# Side-chain swaps in a minibinder against a bacterial DUF4440 protein

The target is a bacterial DUF4440 domain-containing protein.

Target sequence: MSPEEQLLRLEKEFAEAVVKNDPEAIARFVADDWIIIDADGGIVDKVRFLTVVKSHDLTHEIMESDDIRVRVYGDSAVVTTLTRTKGKFMRQDFSTQERSTDFFVKVDGRWQCVLTQLTRFAK

Starting binder sequence: SRLSLIAMMIFDVSGLSPDNREVMYDFYGGMNEVADDAGEFTEAELRAELQEVIDDTLAEFEKHVETEEDRKALEELKVHGQNLLEEVVREKLQ

In silico complex, binder last:
């Protein structure tokens, strides 16, 4: 299986784990030092993200990606998507459409995401 | 949505007492309620409405502060509340 095919599968499996609200499954896709930089420059680390998933303060009903582009550079890769989400945070509904940029590294034969940056996609 | 999901994750409600968790849920709901109506305000009015939610939340949270951890969370709310206010205002200007 090519690195590109591996990374495409990982993006799908990550979205499935998020929609299942499964913190242990999510944790397998991201490195211990993973961060999310949101569209407004906020930063959330792995521990914080998993905490709100585990507490059920964050749930997703939808996480669907298209326009997925994979670029592999040895043991590093960049994946960009157009991702739609729907769910609840702290009892409030949300719905988003954003460009996601995910940076992956391959360590001991396993790809892990080390950085996700989100960019607001107008309409 | 009106507020960034990630910006709101910086509020750690999992360690709060039930009373303070409810205060924080009310805070987030109040900020979203003002943000939903943002088109009905001038920028100055929007800032004033958002600041009122923050100030009311701080006052209610302060009623439940008993420990140093509570006091630290109160100070963090002041900072994070202002960050959310600026985010709502920025979205209105776009």
């Amino acid at each position: 299986m090519s690195p590109e095919e591996q990374l495409l599968r990982l993006e799908k499996e990550f979205a499935e784990a998020v929609v299942k609200n499964d913190p242990e499954a999510i944790a397998r896709f991201v490195a211990d030092d993973w961060i999310i930089i949101d569209a407004d420059g906020g930063i959330v680390d792995k521990v914080r993200f998993l905490t709100v998933v585990k507490s059920h303060d964050l749930t997703h009903e939808i996480m669907e990606s298209d326009d997925i582009r994979v670029r592999v550079y040895g043991d590093s890769a960049v994946v960009t998507t157009l991702t739609r989400t729907k769910g609840k945070f702290m009892r409030q509904d949300f719905s988003t459409q954003e460009r996601s940029t995910d940076f992956f590294v391959k360590v001991d034969g396993r790809w892990q995401c080390v950085l996700t940056q989100l960019t607001r996609f107008a309409k | 949505s009106r507020l960034s999901l990630i910006a709101m994750m910086i509020f750690d409600v999992s360690g709060l007492s039930p009373d303070n968790r409810e205060v924080m849920y009310d805070f987030y709901g109040g900020m979203n309620e003002v943000a939903d109506d943002a088109g009905e305000f001038t920028e100055a009015e929007l800032r004033a409405e958002l600041q009122e939610v923050i100030d009311d939340t701080l006052a209610e949270f302060e009623k439940h502060v008993e420990t140093e951890e509570d006091r630290k969370a109160l100070e963090e709310l002041k900072v994070h509340g202002q960050n959310l206010l600026e985010e709502v205002v920025r979205e209105k200007l776009q």

Nothing here was measured; every structure and every effect on binding is a computed prediction.

## Helix 1, its flanking loops and helix 4

The likely effect of the first step, L5H+N32T, is that predicted binding gets weaker. In binder helix 1, Leu5 lies against the target's Phe89, whereas the more polar His5 meets target Thr96 instead. Binder position 32 only grazes target Gln92 either way. Elsewhere, binder Ser4 and Met9 lose their hydrogen bonds to target Asp38 and Arg48, respectively. These losses may explain the decline, but neither swap can be singled out, and the starting design stays.

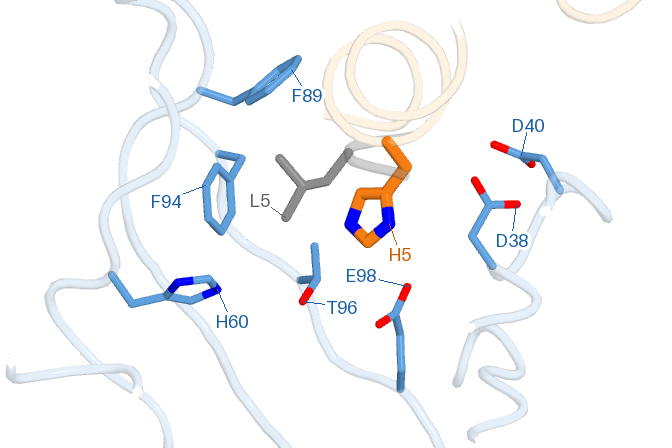
L5H near target Phe89, Phe94 and Thr96, with the old side chain gray, the new one orange and target residues blue. Throughout, dashed lines are the polar contacts of just the one model drawn; the description keeps to bonds found in a majority of the models.

The E87I+E91R variant's modelled grip on the target is tighter than before. Both glutamates sit in binder helix 4, close to the target's similarly charged Asp40. Ile87 keeps that contact without the charge, while the binder's new Arg91 forms a salt bridge with Asp40, despite lying near target Arg120. Relief of charge repulsion is a plausible reason for the gain. Both swaps enter the running best.

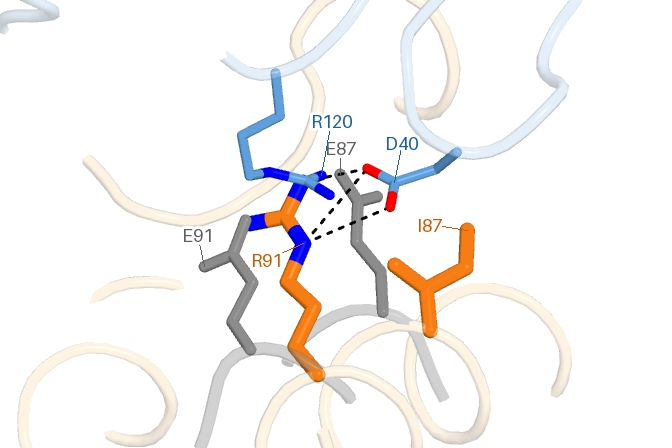
E87I+E91R with target Asp40 and Arg120.

Carrying F11D+G29S, the predicted complex appears less stable than the running best. Binder Phe11, in the loop after helix 1, has a backbone hydrogen bond to target Arg48, which Asp11 trades for a salt bridge. Binder position 29 stays marginal, though its neighbour Tyr28 loses touch with target Gln92. A new charge pair does not guarantee a gain, and both swaps are dropped.

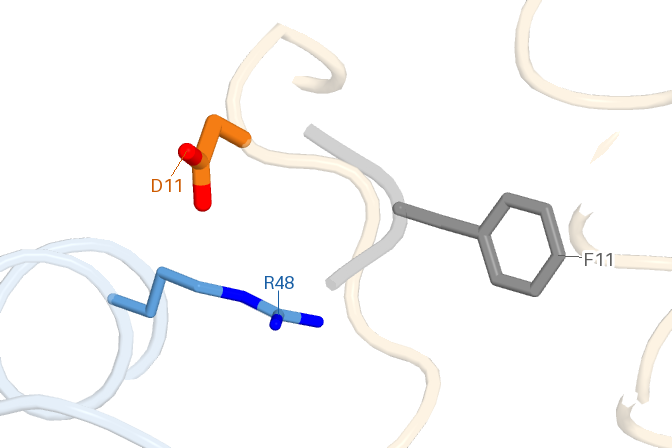
F11D beside target Arg48, with the old binder laid onto the new pose.

Taken as a pair, S1A+R91A is predicted to be binding-neutral and is not kept. Binder position 1 has no lasting contact before or after. Ala91 gives up the salt bridge to target Asp40, but also ends the closeness of like charges at target Arg120, and the pose shifts. This suggests that removing acids from helix 4 matters more than adding the bridge.

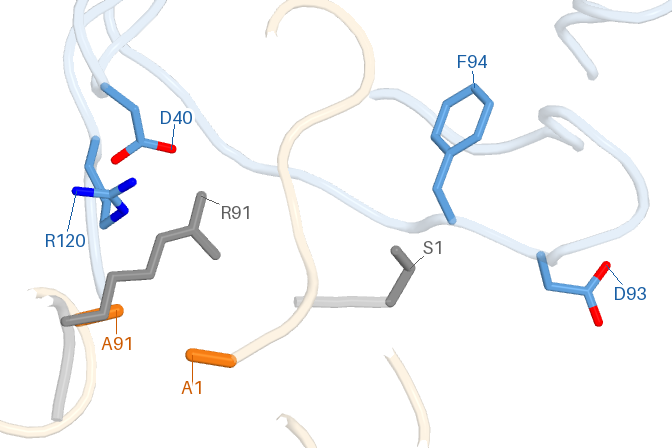
S1A+R91A with target Asp40, Asp93, Phe94 and Arg120.

## Where helices 1 and 2 meet the target

Looking at M8R+Y28F, the computed binding verdict is unfavorable. Binder Arg8 still rests on target Phe89, but brings a charge where methionine offered a nonpolar chain. In helix 2, Tyr28 touches target Phe89, Met90 and Gln92, while Phe28 here reaches only Met90. This step cannot divide the blame between the swaps, and the running best stands.

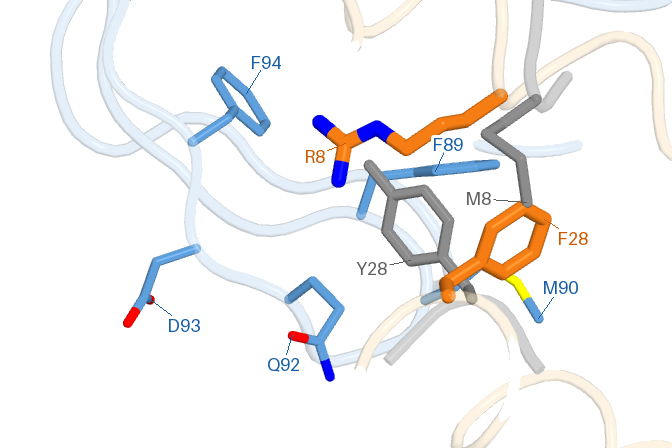
M8R+Y28F near target Phe89, Met90 and Gln92.

The expected effect of I6W+Y28V is that binding gets neither stronger nor weaker. Binder Ile6 only brushes target Asp38, whereas the large Trp6 ring spreads across Ile36, Asp38, Phe49 and Leu118 in a shifted pose. The shorter Val28 keeps target Met90 and Gln92 but loses Phe89. A gain at one site may offset a loss at the other, or both may matter little. Neither is adopted.

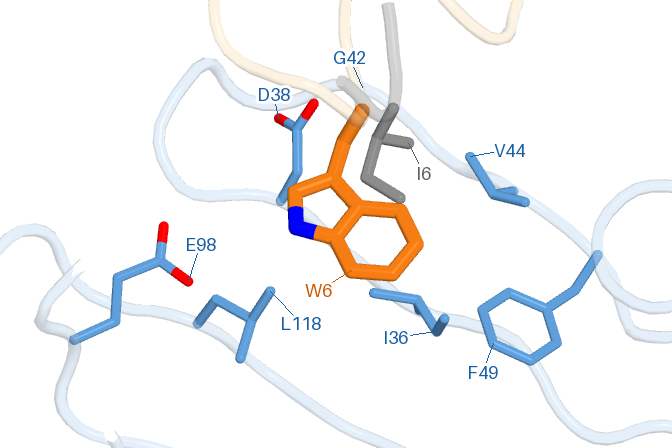
I6W among target Ile36, Asp38, Phe49 and Leu118.

The D12S+E22Y variant's predicted grip is looser than before, so it is set aside. Binder Asp12 leans on target Arg48, while Ser12 scarcely reaches Arg48 or Thr51. In helix 2, Tyr22 replaces the salt bridge between Glu22 and the target's Arg91 with packing and a hydrogen bond. Each swap removes an acid from beside a target arginine, so either could be costly.

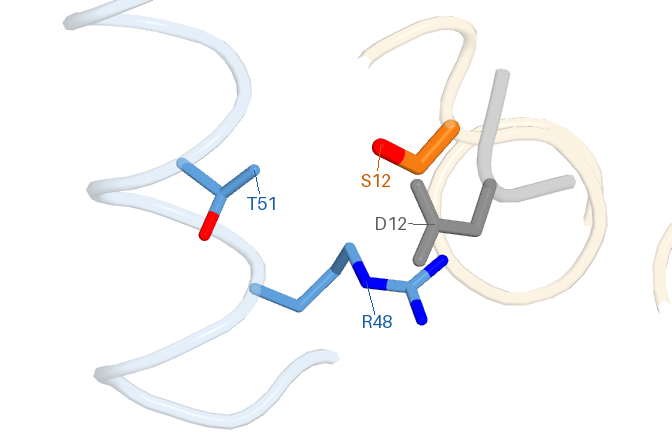
D12S near target Arg48 and Thr51.

Carrying L5V+F11A, the modelled complex appears as stable as the running best, although the binder sits differently. Its Leu5 has no steady partner in the running best, but Val5 nestles against target Asp38, Gly42 and Val44, with a backbone hydrogen bond to Asp38. Binder position 11 leaves target Arg48 for Phe89 and Met90. The rearrangement seems to be an even trade and is not carried forward.

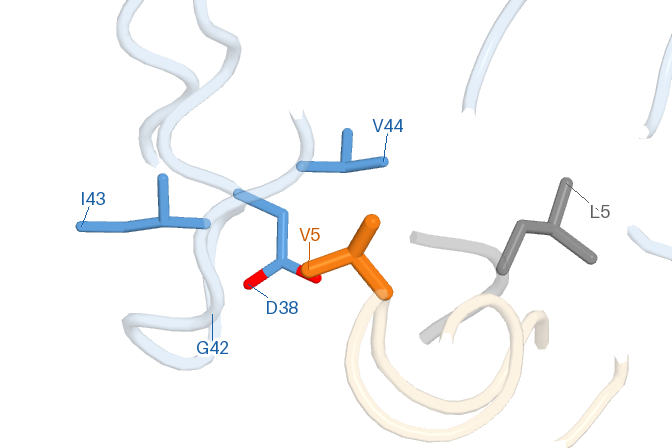
L5V near target Asp38, Gly42 and Val44, with the old binder laid onto the new pose.

Taken on its own, E22F appears to disfavor binding in the prediction. Binder Phe22 cannot form glutamate's salt bridge and hardly reaches the target's Arg91. Together with the earlier Tyr22 variant, this suggests that the arginine is better served by an opposite charge than by an aromatic ring. Glu22 stays.

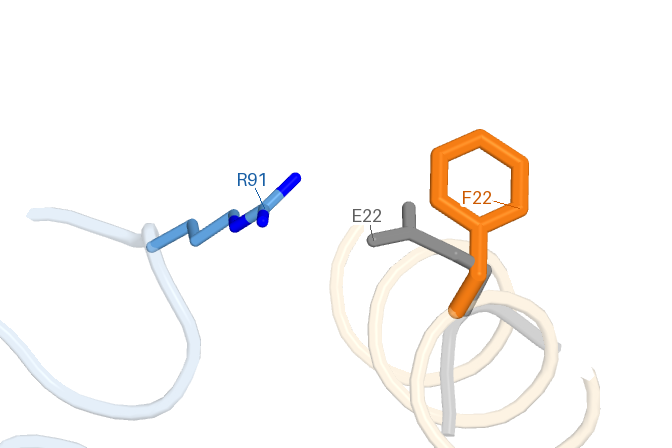
E22F beside target Arg91.

Looking at D12E, the predicted binding verdict is neutral. The longer Glu12 keeps the binder loop against target Arg48 and adds a salt bridge to it. Charge pairs must compete with water, and a longer side chain costs more to hold still, which may be why this one brings no benefit. The running best retains Asp12.

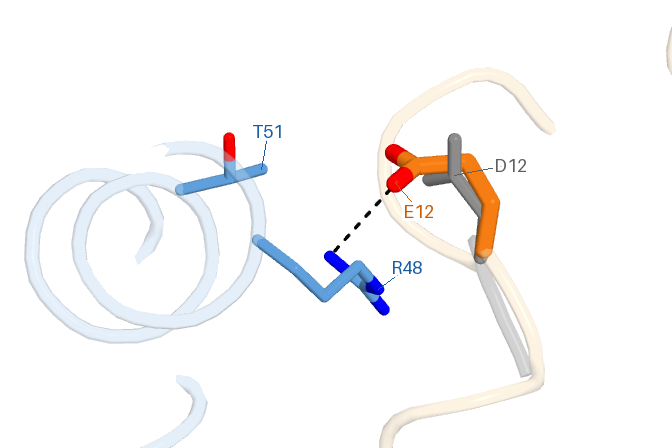
D12E with target Arg48 and Thr51.

The likely effect of I6V+Y28R is that computed binding gets far weaker. The pose moves, and binder Val6 settles along target Ile36, Asp38, Gly42, Ile43 and Val44. Binder Arg28 stays against target Phe89 and Met90 but loses Gln92. Placing a charge on that nonpolar surface is a plausible cost, though the swaps are not separated here. Both are discarded, despite the wider contact at position 6.

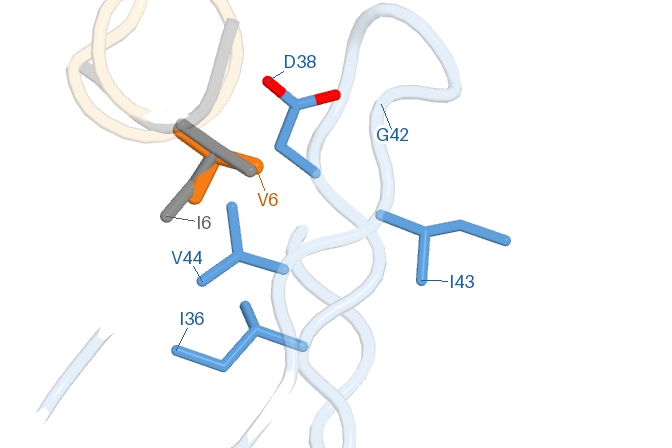
I6V alongside target Ile36, Asp38, Gly42, Ile43 and Val44.

The V13A+D56E variant's grip is predicted to be no tighter or looser than before. Binder Val13 only skims target Asp57 and Met90, and Ala13 skims just Asp57. Position 56, in binder helix 3, has no lasting contact with either acid in place. Such peripheral side chains presumably have little to gain or lose, and the running best is unchanged.

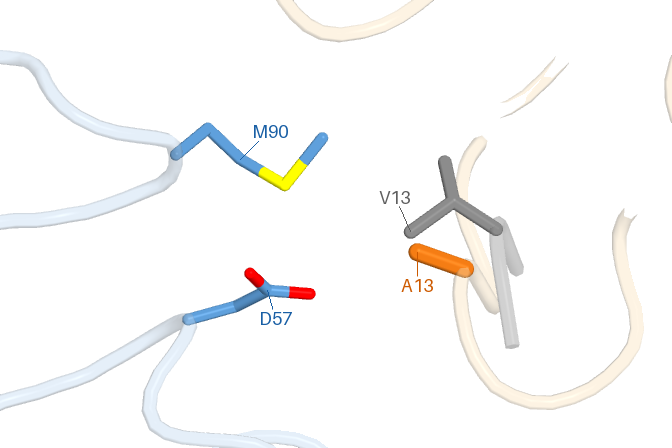
V13A near target Asp57 and Met90.

## Around the target's Phe89, Met90 and Arg48

Carrying L5V alone, the computed complex appears as stable as the running best. Without F11A alongside it, binder Val5 meets target Phe89 and Phe94, where Leu5 had no steady contact. Valine is chemically suited to those rings, so the contacts do not explain the lack of gain. The swap is not kept.

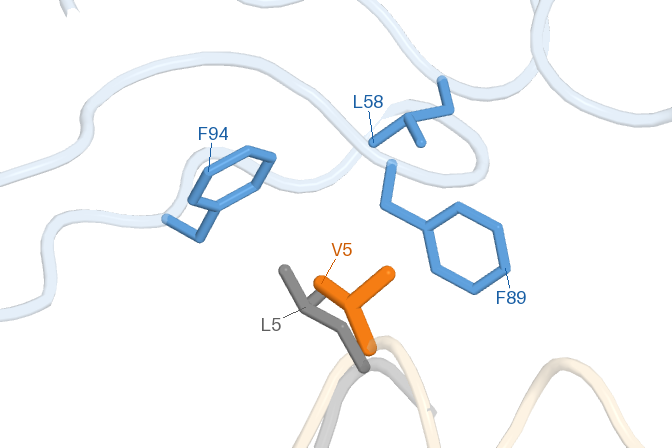
L5V with target Leu58, Phe89 and Phe94.

Taken on its own, Y25W is predicted to disfavor binding. Binder Tyr25, in helix 2, lies against target Asp57, Met90 and Arg91 and hydrogen-bonds to Asp57. Trp25 keeps Met90 and Arg91 but leaves Asp57. The bulkier ring may fit this site less well, though its shape cannot be separated here from the lost bond. Tyr25 remains.

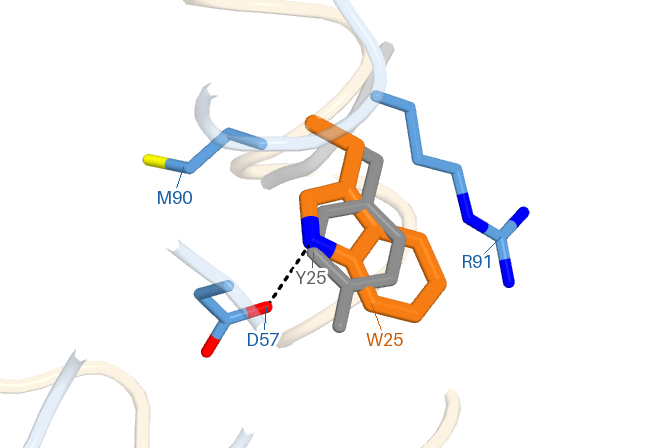
Y25W with target Asp57, Met90 and Arg91.

Looking at Y28F alone, the modelled binding verdict is strongly favorable, and the swap joins the running best. Binder Phe28 covers target Phe89, Met90 and Gln92 just as tyrosine did, but the pose shifts. Binder Arg2 gains hydrogen bonds to target Gln92 and the Asp93 backbone, and binder Leu5 reaches target Leu58. Removing the hydroxyl may let the ring settle better on this largely nonpolar patch.

Binder Tyr25 parts from target Asp57 in the process, so that hydrogen bond seems dispensable. The result also points to Arg8 as the likely liability in M8R+Y28F, showing how a paired step can conceal a useful swap.

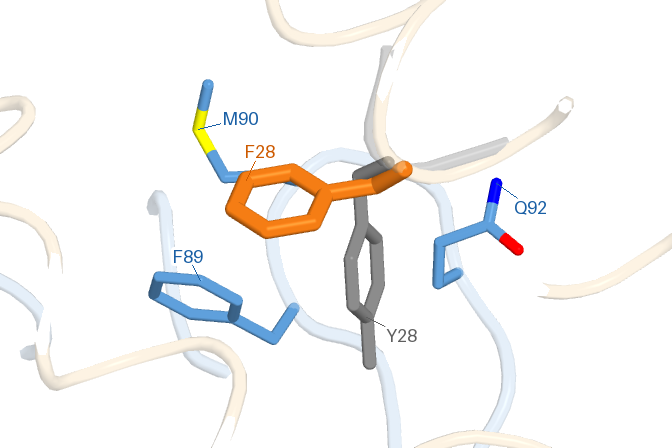
Y28F against target Phe89, Met90 and Gln92.

The expected effect of L5P+E69A is that binding gets stronger. Binder Leu5 now touches target Leu58, Phe89 and Phe94, and Pro5 keeps only Phe94, while binder Met9 gains target Val52. Position 69, in helix 4, has no steady contact before or after. The contacts alone do not explain the gain. Proline often suits the first turn of a helix and may steady helix 1, but neither swap is isolated. Both are carried forward.

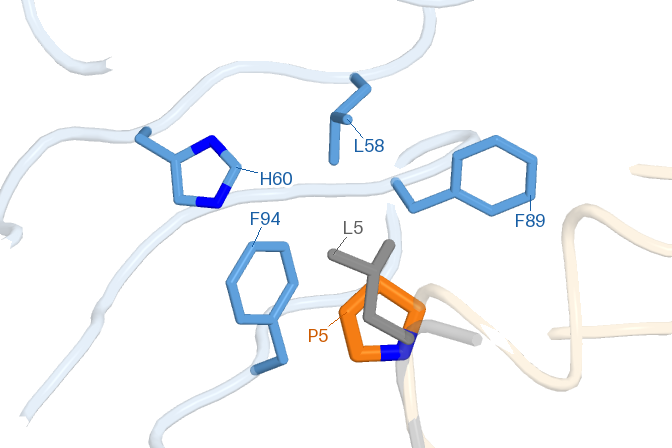
L5P near target Leu58, Phe89 and Phe94.

The R21W variant's predicted grip is far looser than before. Binder Arg21, in helix 2, forms a salt bridge with target Asp57. Trp21 offers a hydrogen bond instead and lies against target Met90 and Arg91, while binder Tyr25 loses Met90. The new ring probably cannot repay the lost charge pair, and it may also crowd Tyr25. Arg21 is retained.

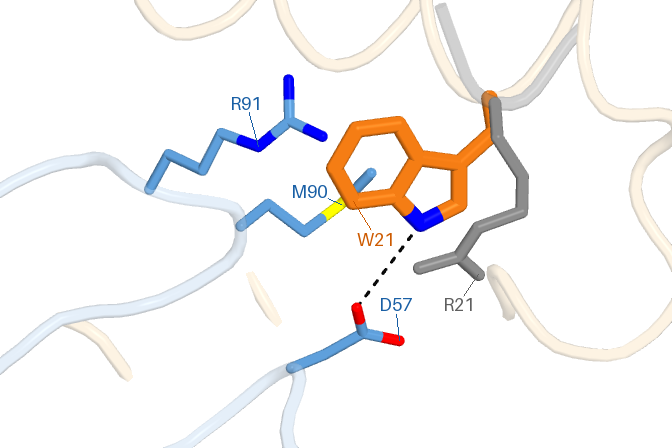
R21W with target Asp57, Met90 and Arg91.

Carrying I10L+N20L, the modelled complex appears as stable as the running best. Like isoleucine, binder Leu10 touches target Gly42 and has a backbone hydrogen bond to target Arg48, an interaction that needs no particular binder side chain. Binder position 20 has no lasting contact in either form. Neither swap is taken up.

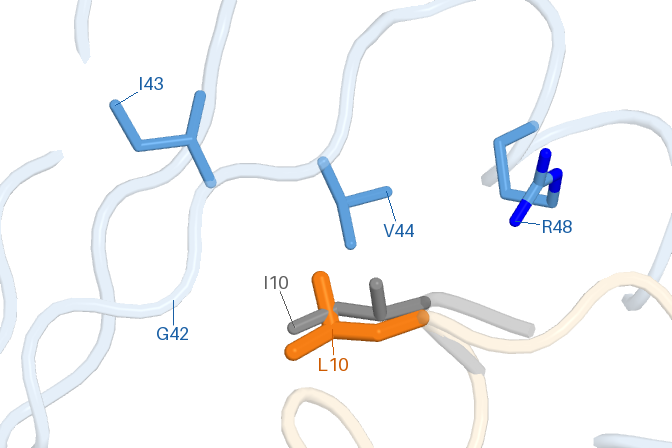
I10L near target Gly42 and Arg48.

## The whole interface

The best design overall carries L5P+Y28F+E69A+E87I+E91R. It is predicted to bind far better than the starting design, and its interface is modelled with confidence.

Final binder sequence: SRLSPIAMMIFDVSGLSPDNREVMYDFFGGMNEVADDAGEFTEAELRAELQEVIDDTLAEFEKHVETEADRKALEELKVHGQNLLEIVVRRKLQ

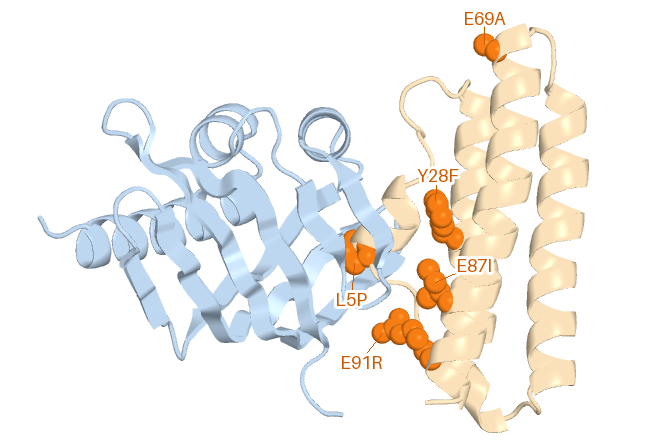
The whole final complex, with the target pale blue, the binder pale orange and the side chains that differ from the start as orange spheres.

The predictions favor a binder with a nonpolar centre and matched charges around it. In helix 2, Phe28 covers the target's Phe89, Met90 and Gln92 and gives the clearest gain from a single swap, with tyrosine preferred to tryptophan at nearby position 25. In helix 1, Ile6, Met8 and Met9 together cover a surface that includes target Ile36, Val44, Phe49, Val52, Leu58 and Phe89, although Met9 is never varied. Binder Pro5 is favored in company with Ala69, and position 10 accepts isoleucine or leucine.

Around that centre, the predictions favor a positive side chain at binder position 21, facing target Asp57, and a negative one at 22, facing target Arg91. Near target Asp40, binder positions 87 and 91 fare better without their pair of acids, with isoleucine at 87 and either arginine or alanine at 91. Aromatic replacements for the salt-bridging residues at 21 and 22 are best avoided, as is, on the less direct evidence of paired swaps, arginine at 8 or 28 against the target's nonpolar patch.